# Side-chain preferences of a minibinder against an L10-interacting MYB domain protein

The target is an L10-interacting MYB domain-containing protein from the Andropogoneae grasses, possibly represented here by a single domain. Its binding site is largely helical, joining a long C-terminal stretch to a patch from the middle of the chain.

Target: MPEIDWNIENTRILCGLMAEQVEKGNRPNTFLNSVGYAEVEKEFKDRTGIVLTKNQIKNKWDKLKEDFKAWRKLTTMQTGIGWNNGTINMDDEWWKKARADFPECGKFRKQPLQNEDELAICFQGIVTMDTFRDSLATSIALAWN

Starting 68-residue minibinder: PSKEFKKMAKKTYKLWVKFFESTKGQLSDKDRKEIERLLKALKDESLTAQQILDKKMAIVDIMEKYNQ

Co-folded model of the target and the binder:
Amino acid sequence: MPEIDWNIENTRILCGLMAEQVEKGNRPNTFLNSVGYAEVEKEFKDRTGIVLTKNQIKNKWDKLKEDFKAWRKLTTMQTGIGWNNGTINMDDEWWKKARADFPECGKFRKQPLQNEDELAICFQGIVTMDTFRDSLATSIALAWN
Amino acid sequence: PSKEFKKMAKKTYKLWVKFFESTKGQLSDKDRKEIERLLKALKDESLTAQQILDKKMAIVDIMEKYNQ
Repeated sequence: MPEIDWNIENTRILCGLMAEQVEKGNRPNTFLNSVGYAEVEKEFKDRTGIVLTKNQIKNKWDKLKEDFKAWRKLTTMQTGIGWNNGTINMDDEWWKKARADFPECGKFRKQPLQNEDELAICFQGIVTMDTFRDSLATSIALAWN
Repeated sequence: PSKEFKKMAKKTYKLWVKFFESTKGQLSDKDRKEIERLLKALKDESLTAQQILDKKMAIVDIMEKYNQ
């Protein structure tokens, strides 16, 4: 089974197609509905020649959602972030602390989140709900101790 | 509430405010204003643990209406 080459261009195309389906109302909860997935599959094939299965779209959707969540938490929770040419310009100690708080954020040291506008369309609402639910669960757990 | 509970509540408050700001355009005016009221009320340092939990749950309950 061939592995999908999620290079920069293919990822940008997918993000745009997913955001378009979300704007059309084809994400009723946390995933694209059947119409949304079918349109993404069709348009991605038309633009790239690559045929994606539903599972491949879902897997990439989930990966991008987690990347967006990690980026939003990093850039929201940390103060005094210095920016240089689109990247976060902070020292080793800052990154050590950031990785301790948000283990998946280390990738952003070399490159900021790509396709942020499209990912926000797809995921900001989902990530807000996930984050609020997690925060509430943590608060409940701490109240019991 | 315990020191750990209050520390976590204070640490996460900014996250709740900023993430809500990013999504509030999807809500009705009534629901948006109610969540804003609840978030402002969460700034009160005299709240009990139960009061904090009740307010956070109320925010989540409102937001769940839009997760359908």

All structures and outcomes here are computed, and none has been tested by experiment. The binder meets the target through its helices 1 and 3. Mutations always refer to the binder, and each mutant is built from and compared with the best design so far, the incumbent.

## The aromatic centre and its neighbours

F19W+K56R alters both helices. F19 lies against target R72, K73, T76, T128, T131 and F132, while K56 hydrogen-bonds to target S139. Should the pair be adopted, the target is predicted to be held far more weakly. No reliable pose emerges; the larger indole may overfill the space around position 19.

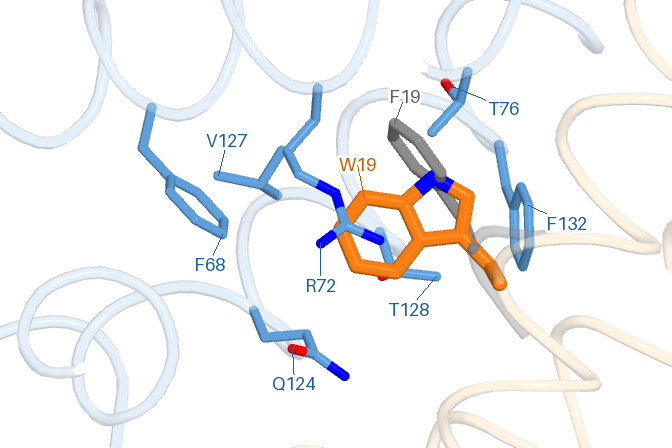
F19W near target R72, T76, T128 and F132, with the old side chain gray, the new one orange and target residues blue. In every panel, a dashed line is a polar contact in that particular model; only those that persist from model to model count as bonds in the text.

V60K+M63F replaces helix 3 residues that touch target F132 and M129, respectively. I would call it a heavy loser for predicted binding. The complex cannot be placed with confidence, perhaps because lysine brings charge to a nonpolar patch.

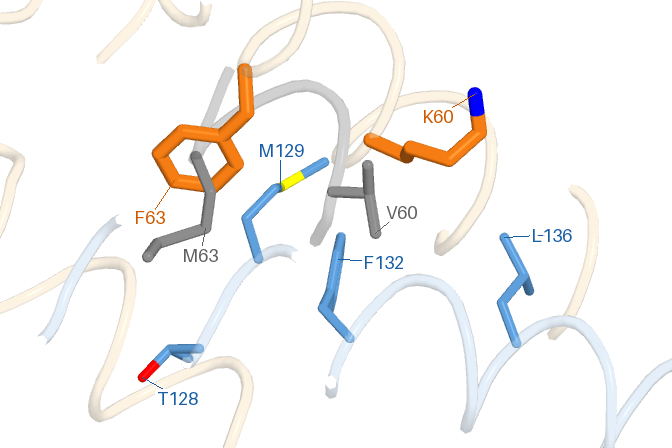
V60K+M63F beside target M129, F132 and L136.

F19M+F20W changes the central ring and a neighbour that only grazes target F132. This mutant is expected to lose much affinity. M19 forms a backbone hydrogen bond with target T128 but misses R72, K73 and T76, and W20 remains peripheral. Methionine seems unable to span both sides of the site.

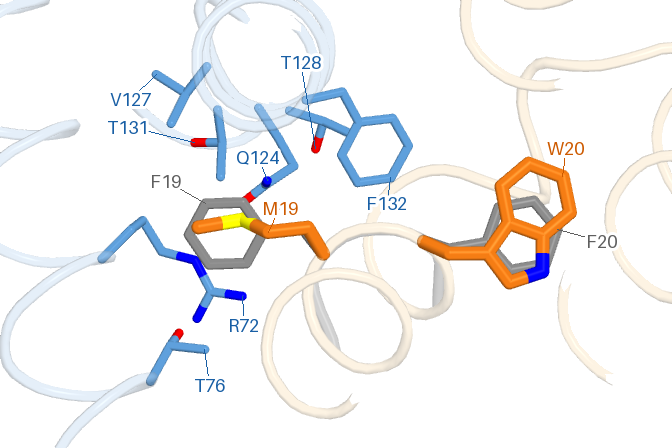
F19M+F20W with target R72, T76, T128 and F132.

M8I+F19Y changes M8, which rests on target T138 and L142, and adds a hydroxyl to the central ring. The computed outcome is a steep decline. No dependable pose is found, though burying the hydroxyl could be costly.

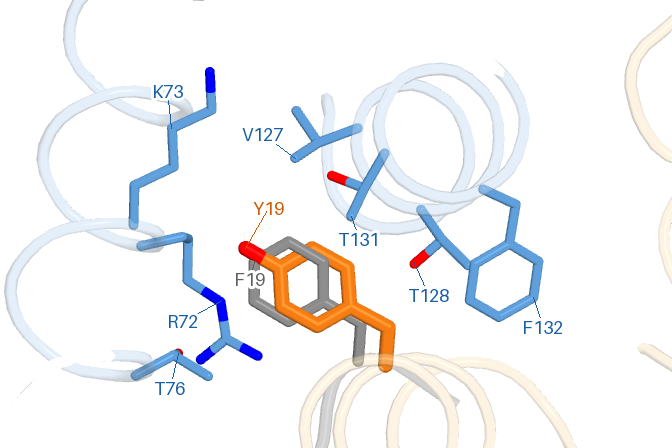
F19Y among target R72, K73, T76 and F132.

W16M+F19Y combines that tyrosine with replacement of W16, which contacts target F132 and hydrogen-bonds to S135. The predicted verdict is greatly reduced binding. The pose is again unresolved. The shared tyrosine is suspect, but neither mutant isolates it.

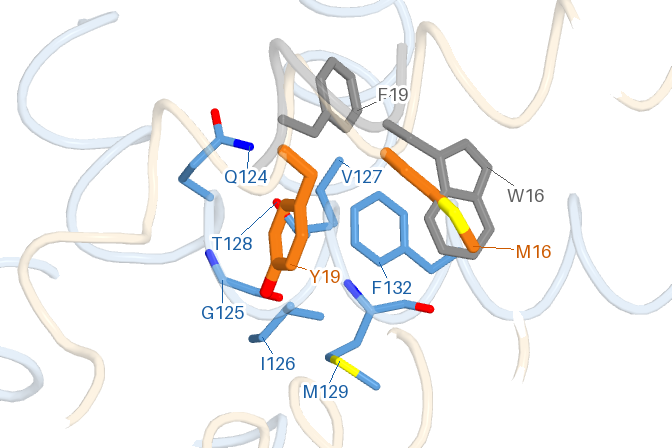
W16M+F19Y laid onto the earlier design's pose, near target V127, T128 and F132.

## Along the face of helix 1

K14R+F20Y changes two marginal residues: K14 brushes target T76 and T79, and F20 skims F132. Should both be adopted, the target is expected to be held more tightly, and this mutant becomes the incumbent. R14 hydrogen-bonds to the backbone of target T76 and lies against T79, Y20 stays marginal, and binder M63 gains contact with target F132. Arginine's reach and multiple donors plausibly help, although its effect is not separated from tyrosine's.

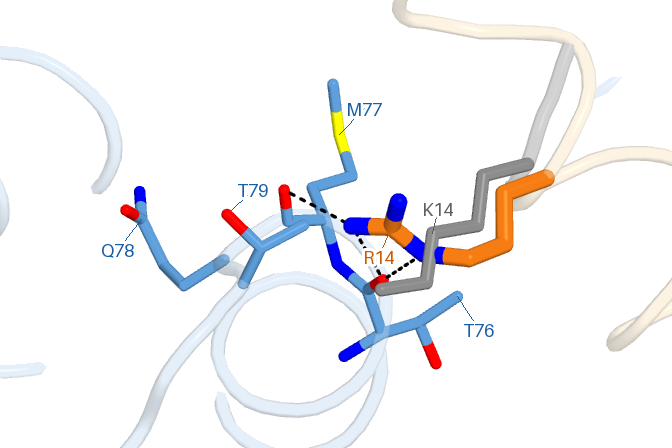
K14R beside target T76, M77 and T79.

L15F+Y20Q replaces L15, nestled against target T76, M77 and T131, and the peripheral Y20. I would call it a decisive loser in predicted affinity. No convincing arrangement results, possibly because a ring crowds the leucine's niche.

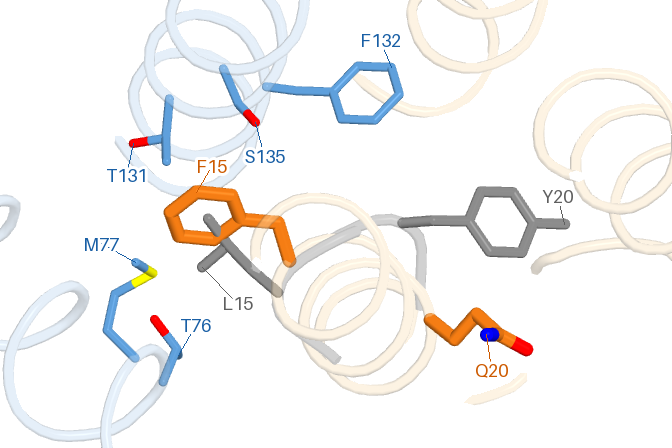
L15F+Y20Q near target T76, M77, T131 and F132.

F5Q+F19L removes the central ring and F5, which covers target S139, L142 and A143. The mutant is predicted to lose affinity sharply. Q5 has no lasting contact, L19 retains only target T128, T131 and F132, and binder R14 loses its hydrogen bond. Like methionine, leucine appears not to bridge to target T76.

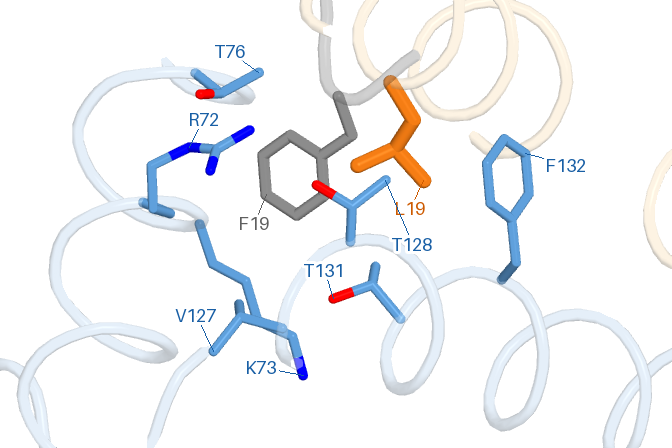
F19L among target R72, T76, T128 and F132.

L15Q+E64D changes the same leucine along with E64, which touches target M129 and forms a salt bridge with R133. The modelled outcome is a large decline. D64 preserves both interactions, whereas Q15 keeps target M77 and T131 but loses T76. A polar amide probably suits this niche poorly.

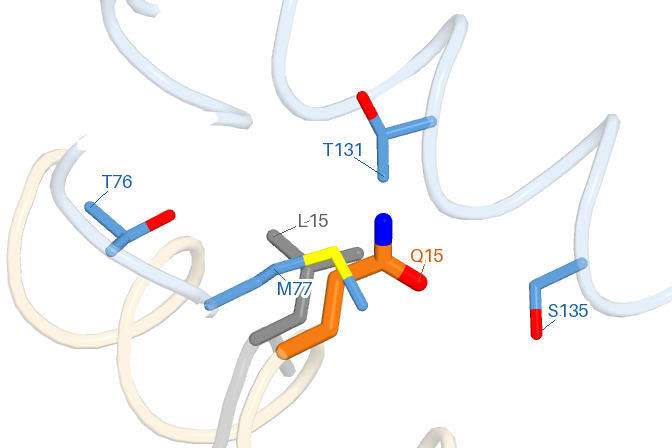
L15Q with target T76, M77 and T131.

## Helix 3 and the polar rim

M57D+E64L replaces M57, which leans on target L136, and the glutamate paired with target R133. The computed verdict is much weaker binding. D57 scarcely reaches L136, and L64 keeps M129 without the salt bridge. Both the lost nonpolar contact and the lost charge pair could contribute.

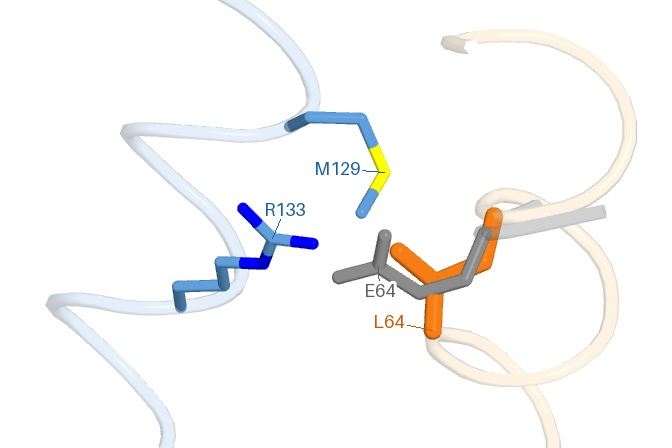
E64L beside target M129 and R133.

Y20R+E64D puts a charge at the edge of target F132 and shortens the partner of target R133. Should it be adopted, the modelled hold on the target is far weaker. No trustworthy pose is obtained. Since D64 could form the salt bridge in L15Q+E64D, the contacts leave this result unexplained.

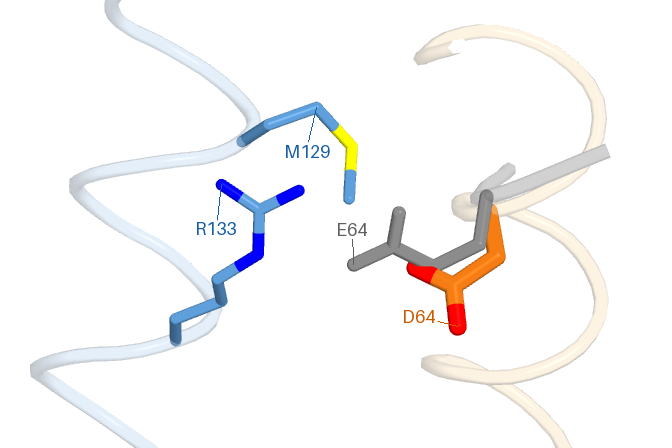
E64D laid onto the earlier design's pose, near target M129 and R133.

T23V+K56A replaces residues that, in the incumbent, hydrogen-bond to target T128 and S139, respectively. I would call it a major loser for expected binding. The binder finds no settled position. Neither new side chain can hydrogen-bond, which may account for the loss.

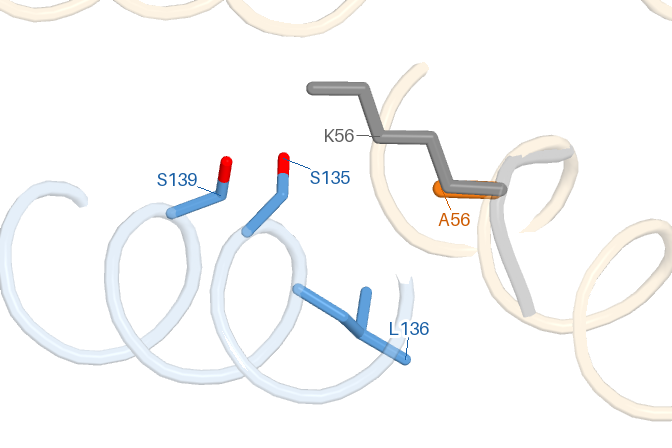
K56A laid onto the earlier design's pose, near target S135, L136 and S139.

K18V+E64Q shortens K18, which lies across target T76, and neutralizes the partner of target R133. The mutant is predicted to lose a great deal of affinity. Its placement is uncertain, but valine has less reach and glutamine cannot form a salt bridge.

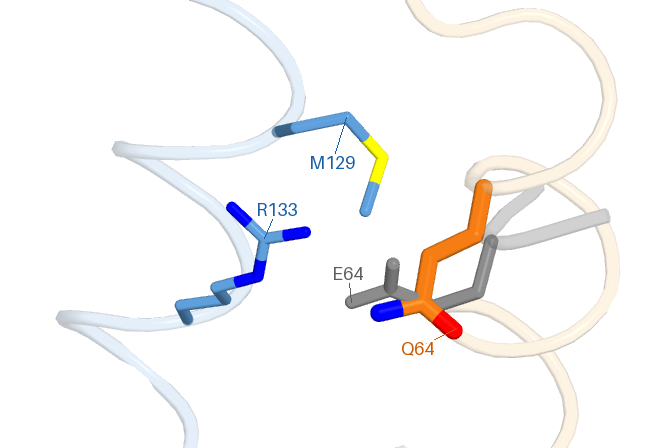
E64Q beside target M129 and R133.

## The face running from target T128 to A143

F5I+F19M replaces the ring over target S139, L142 and A143 together with the central phenylalanine. The computed outcome is a severe decline. I5 makes no stable contact, M19 touches target V127, T128, T131 and F132, and binder R14 and L15 lose their interactions with target T76. As before, methionine seems to leave that side unsupported.

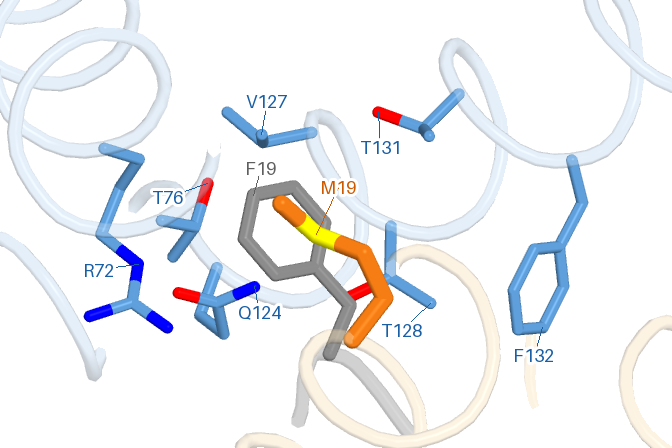
F19M with target T76, V127, T128 and F132.

W16E+E64R changes the tryptophan against target F132 and S135 and reverses the charge facing target R133. The predicted verdict is reduced binding, though less drastically than in the preceding losses. E16 keeps the tryptophan's partners and hydrogen bond, but R64 sits close to R133 and binder R14 loses its hydrogen bond. Repulsion between the arginines is a plausible contributor.

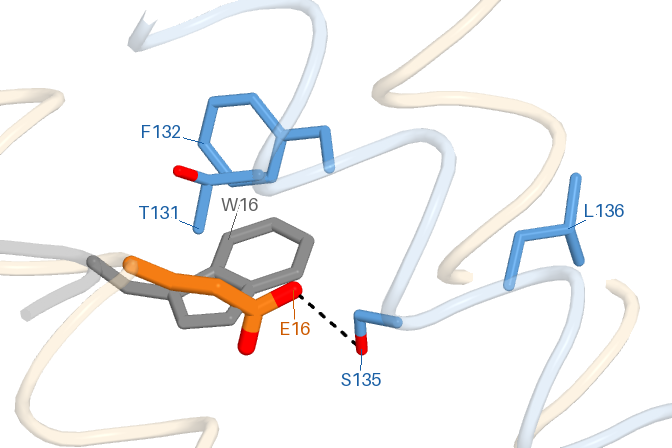
W16E near target T131, F132 and S135.

L15I+L53H alters the leucine against target T76, M77 and T131 and another against target S139 and I140. Should it be adopted, the target is expected to be held much more weakly. I15 retains only M77, and H53 only I140. Isoleucine is equally nonpolar, so its reduced contact suggests that shape matters at position 15.

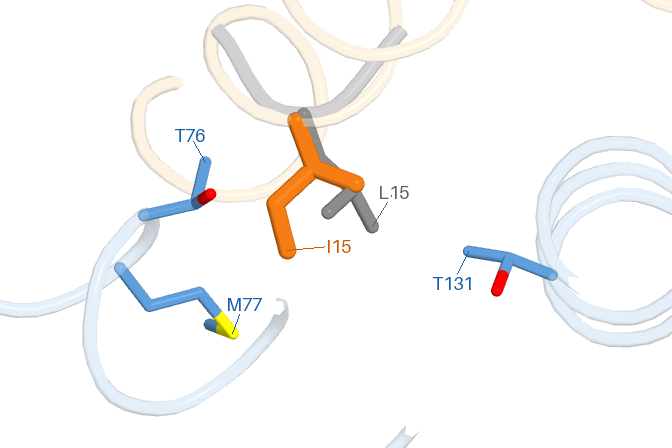
L15I with target T76, M77 and T131.

F5H+L53A changes two residues around target S139, with F5 also touching L142 and A143, and L53 touching I140. I would call it a winner for predicted binding, and it becomes the incumbent. H5 makes no persistent contact and binder M8 leaves target L142, but A53 keeps both partners. Binder A49 now meets target L142 and A143, and K56 gains a hydrogen bond to target S135. Smaller side chains may let helix 3 settle closer, although neither mutation is tested alone.

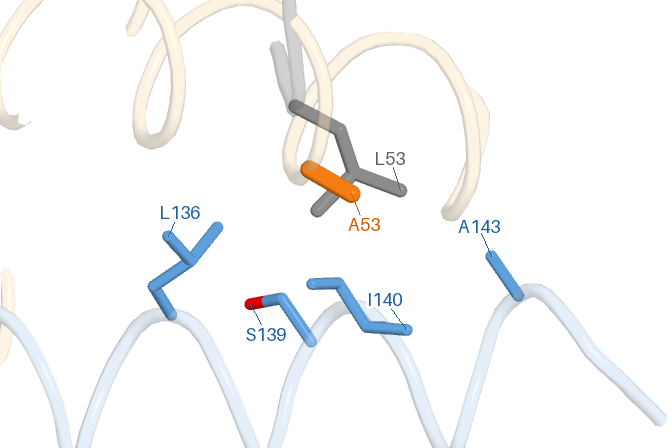
L53A beside target L136, S139, I140 and A143.

W16Y+Q68H replaces the tryptophan against target F132 and S135 and the terminal glutamine, which just brushes target P28 and N29. The mutant is computed to lose affinity heavily. No credible pose is found; tyrosine may present its hydrogen-bond donor in an unsuitable place.

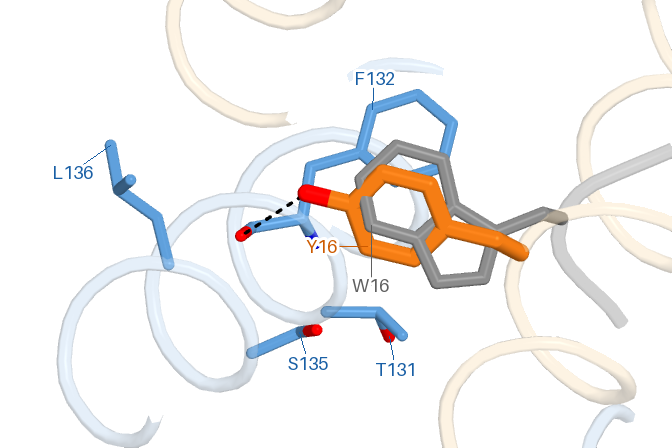
W16Y near target T131, F132 and S135.

## What the target wants from a binder

The best design overall carries F5H+K14R+F20Y+L53A. It is predicted to bind better than the start, and its interface is modelled with confidence.

Final sequence: PSKEHKKMAKKTYRLWVKFYESTKGQLSDKDRKEIERLLKALKDESLTAQQIADKKMAIVDIMEKYNQ

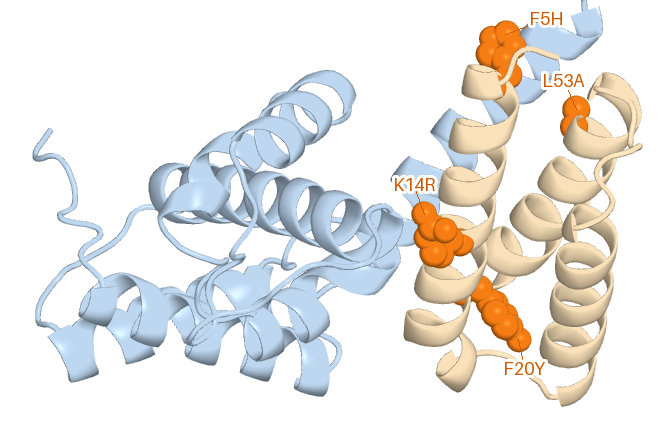
The final complex, with the target pale blue, the binder pale orange and side chains that differ from the start as orange spheres.

Because every mutation is paired with another, preferences at single positions remain inferences. The predictions favor a nonpolar centre in which binder F19 bridges target R72 and T76 to T128, T131 and F132, with L15 against target T76, M77 and T131, and W16 against F132 and S135. On helix 3, they favor keeping nonpolar M57, I59, V60 and M63 over target M129, F132, L136 and I140. A small residue at binder position 53 accompanies added contact with target L142 and A143, and F5 appears dispensable in that setting.

At the rim, the favored binder offers R14 to the target backbone (at M77 in the final model), K56 to target S135 and S139, and E64 to target R133. The predictions argue against replacing F19 or L15 even with similar residues, introducing charge at binder positions 57 or 60, removing the hydrogen-bonding groups of T23 and K56 together, or facing target R133 with a neutral or positive side chain.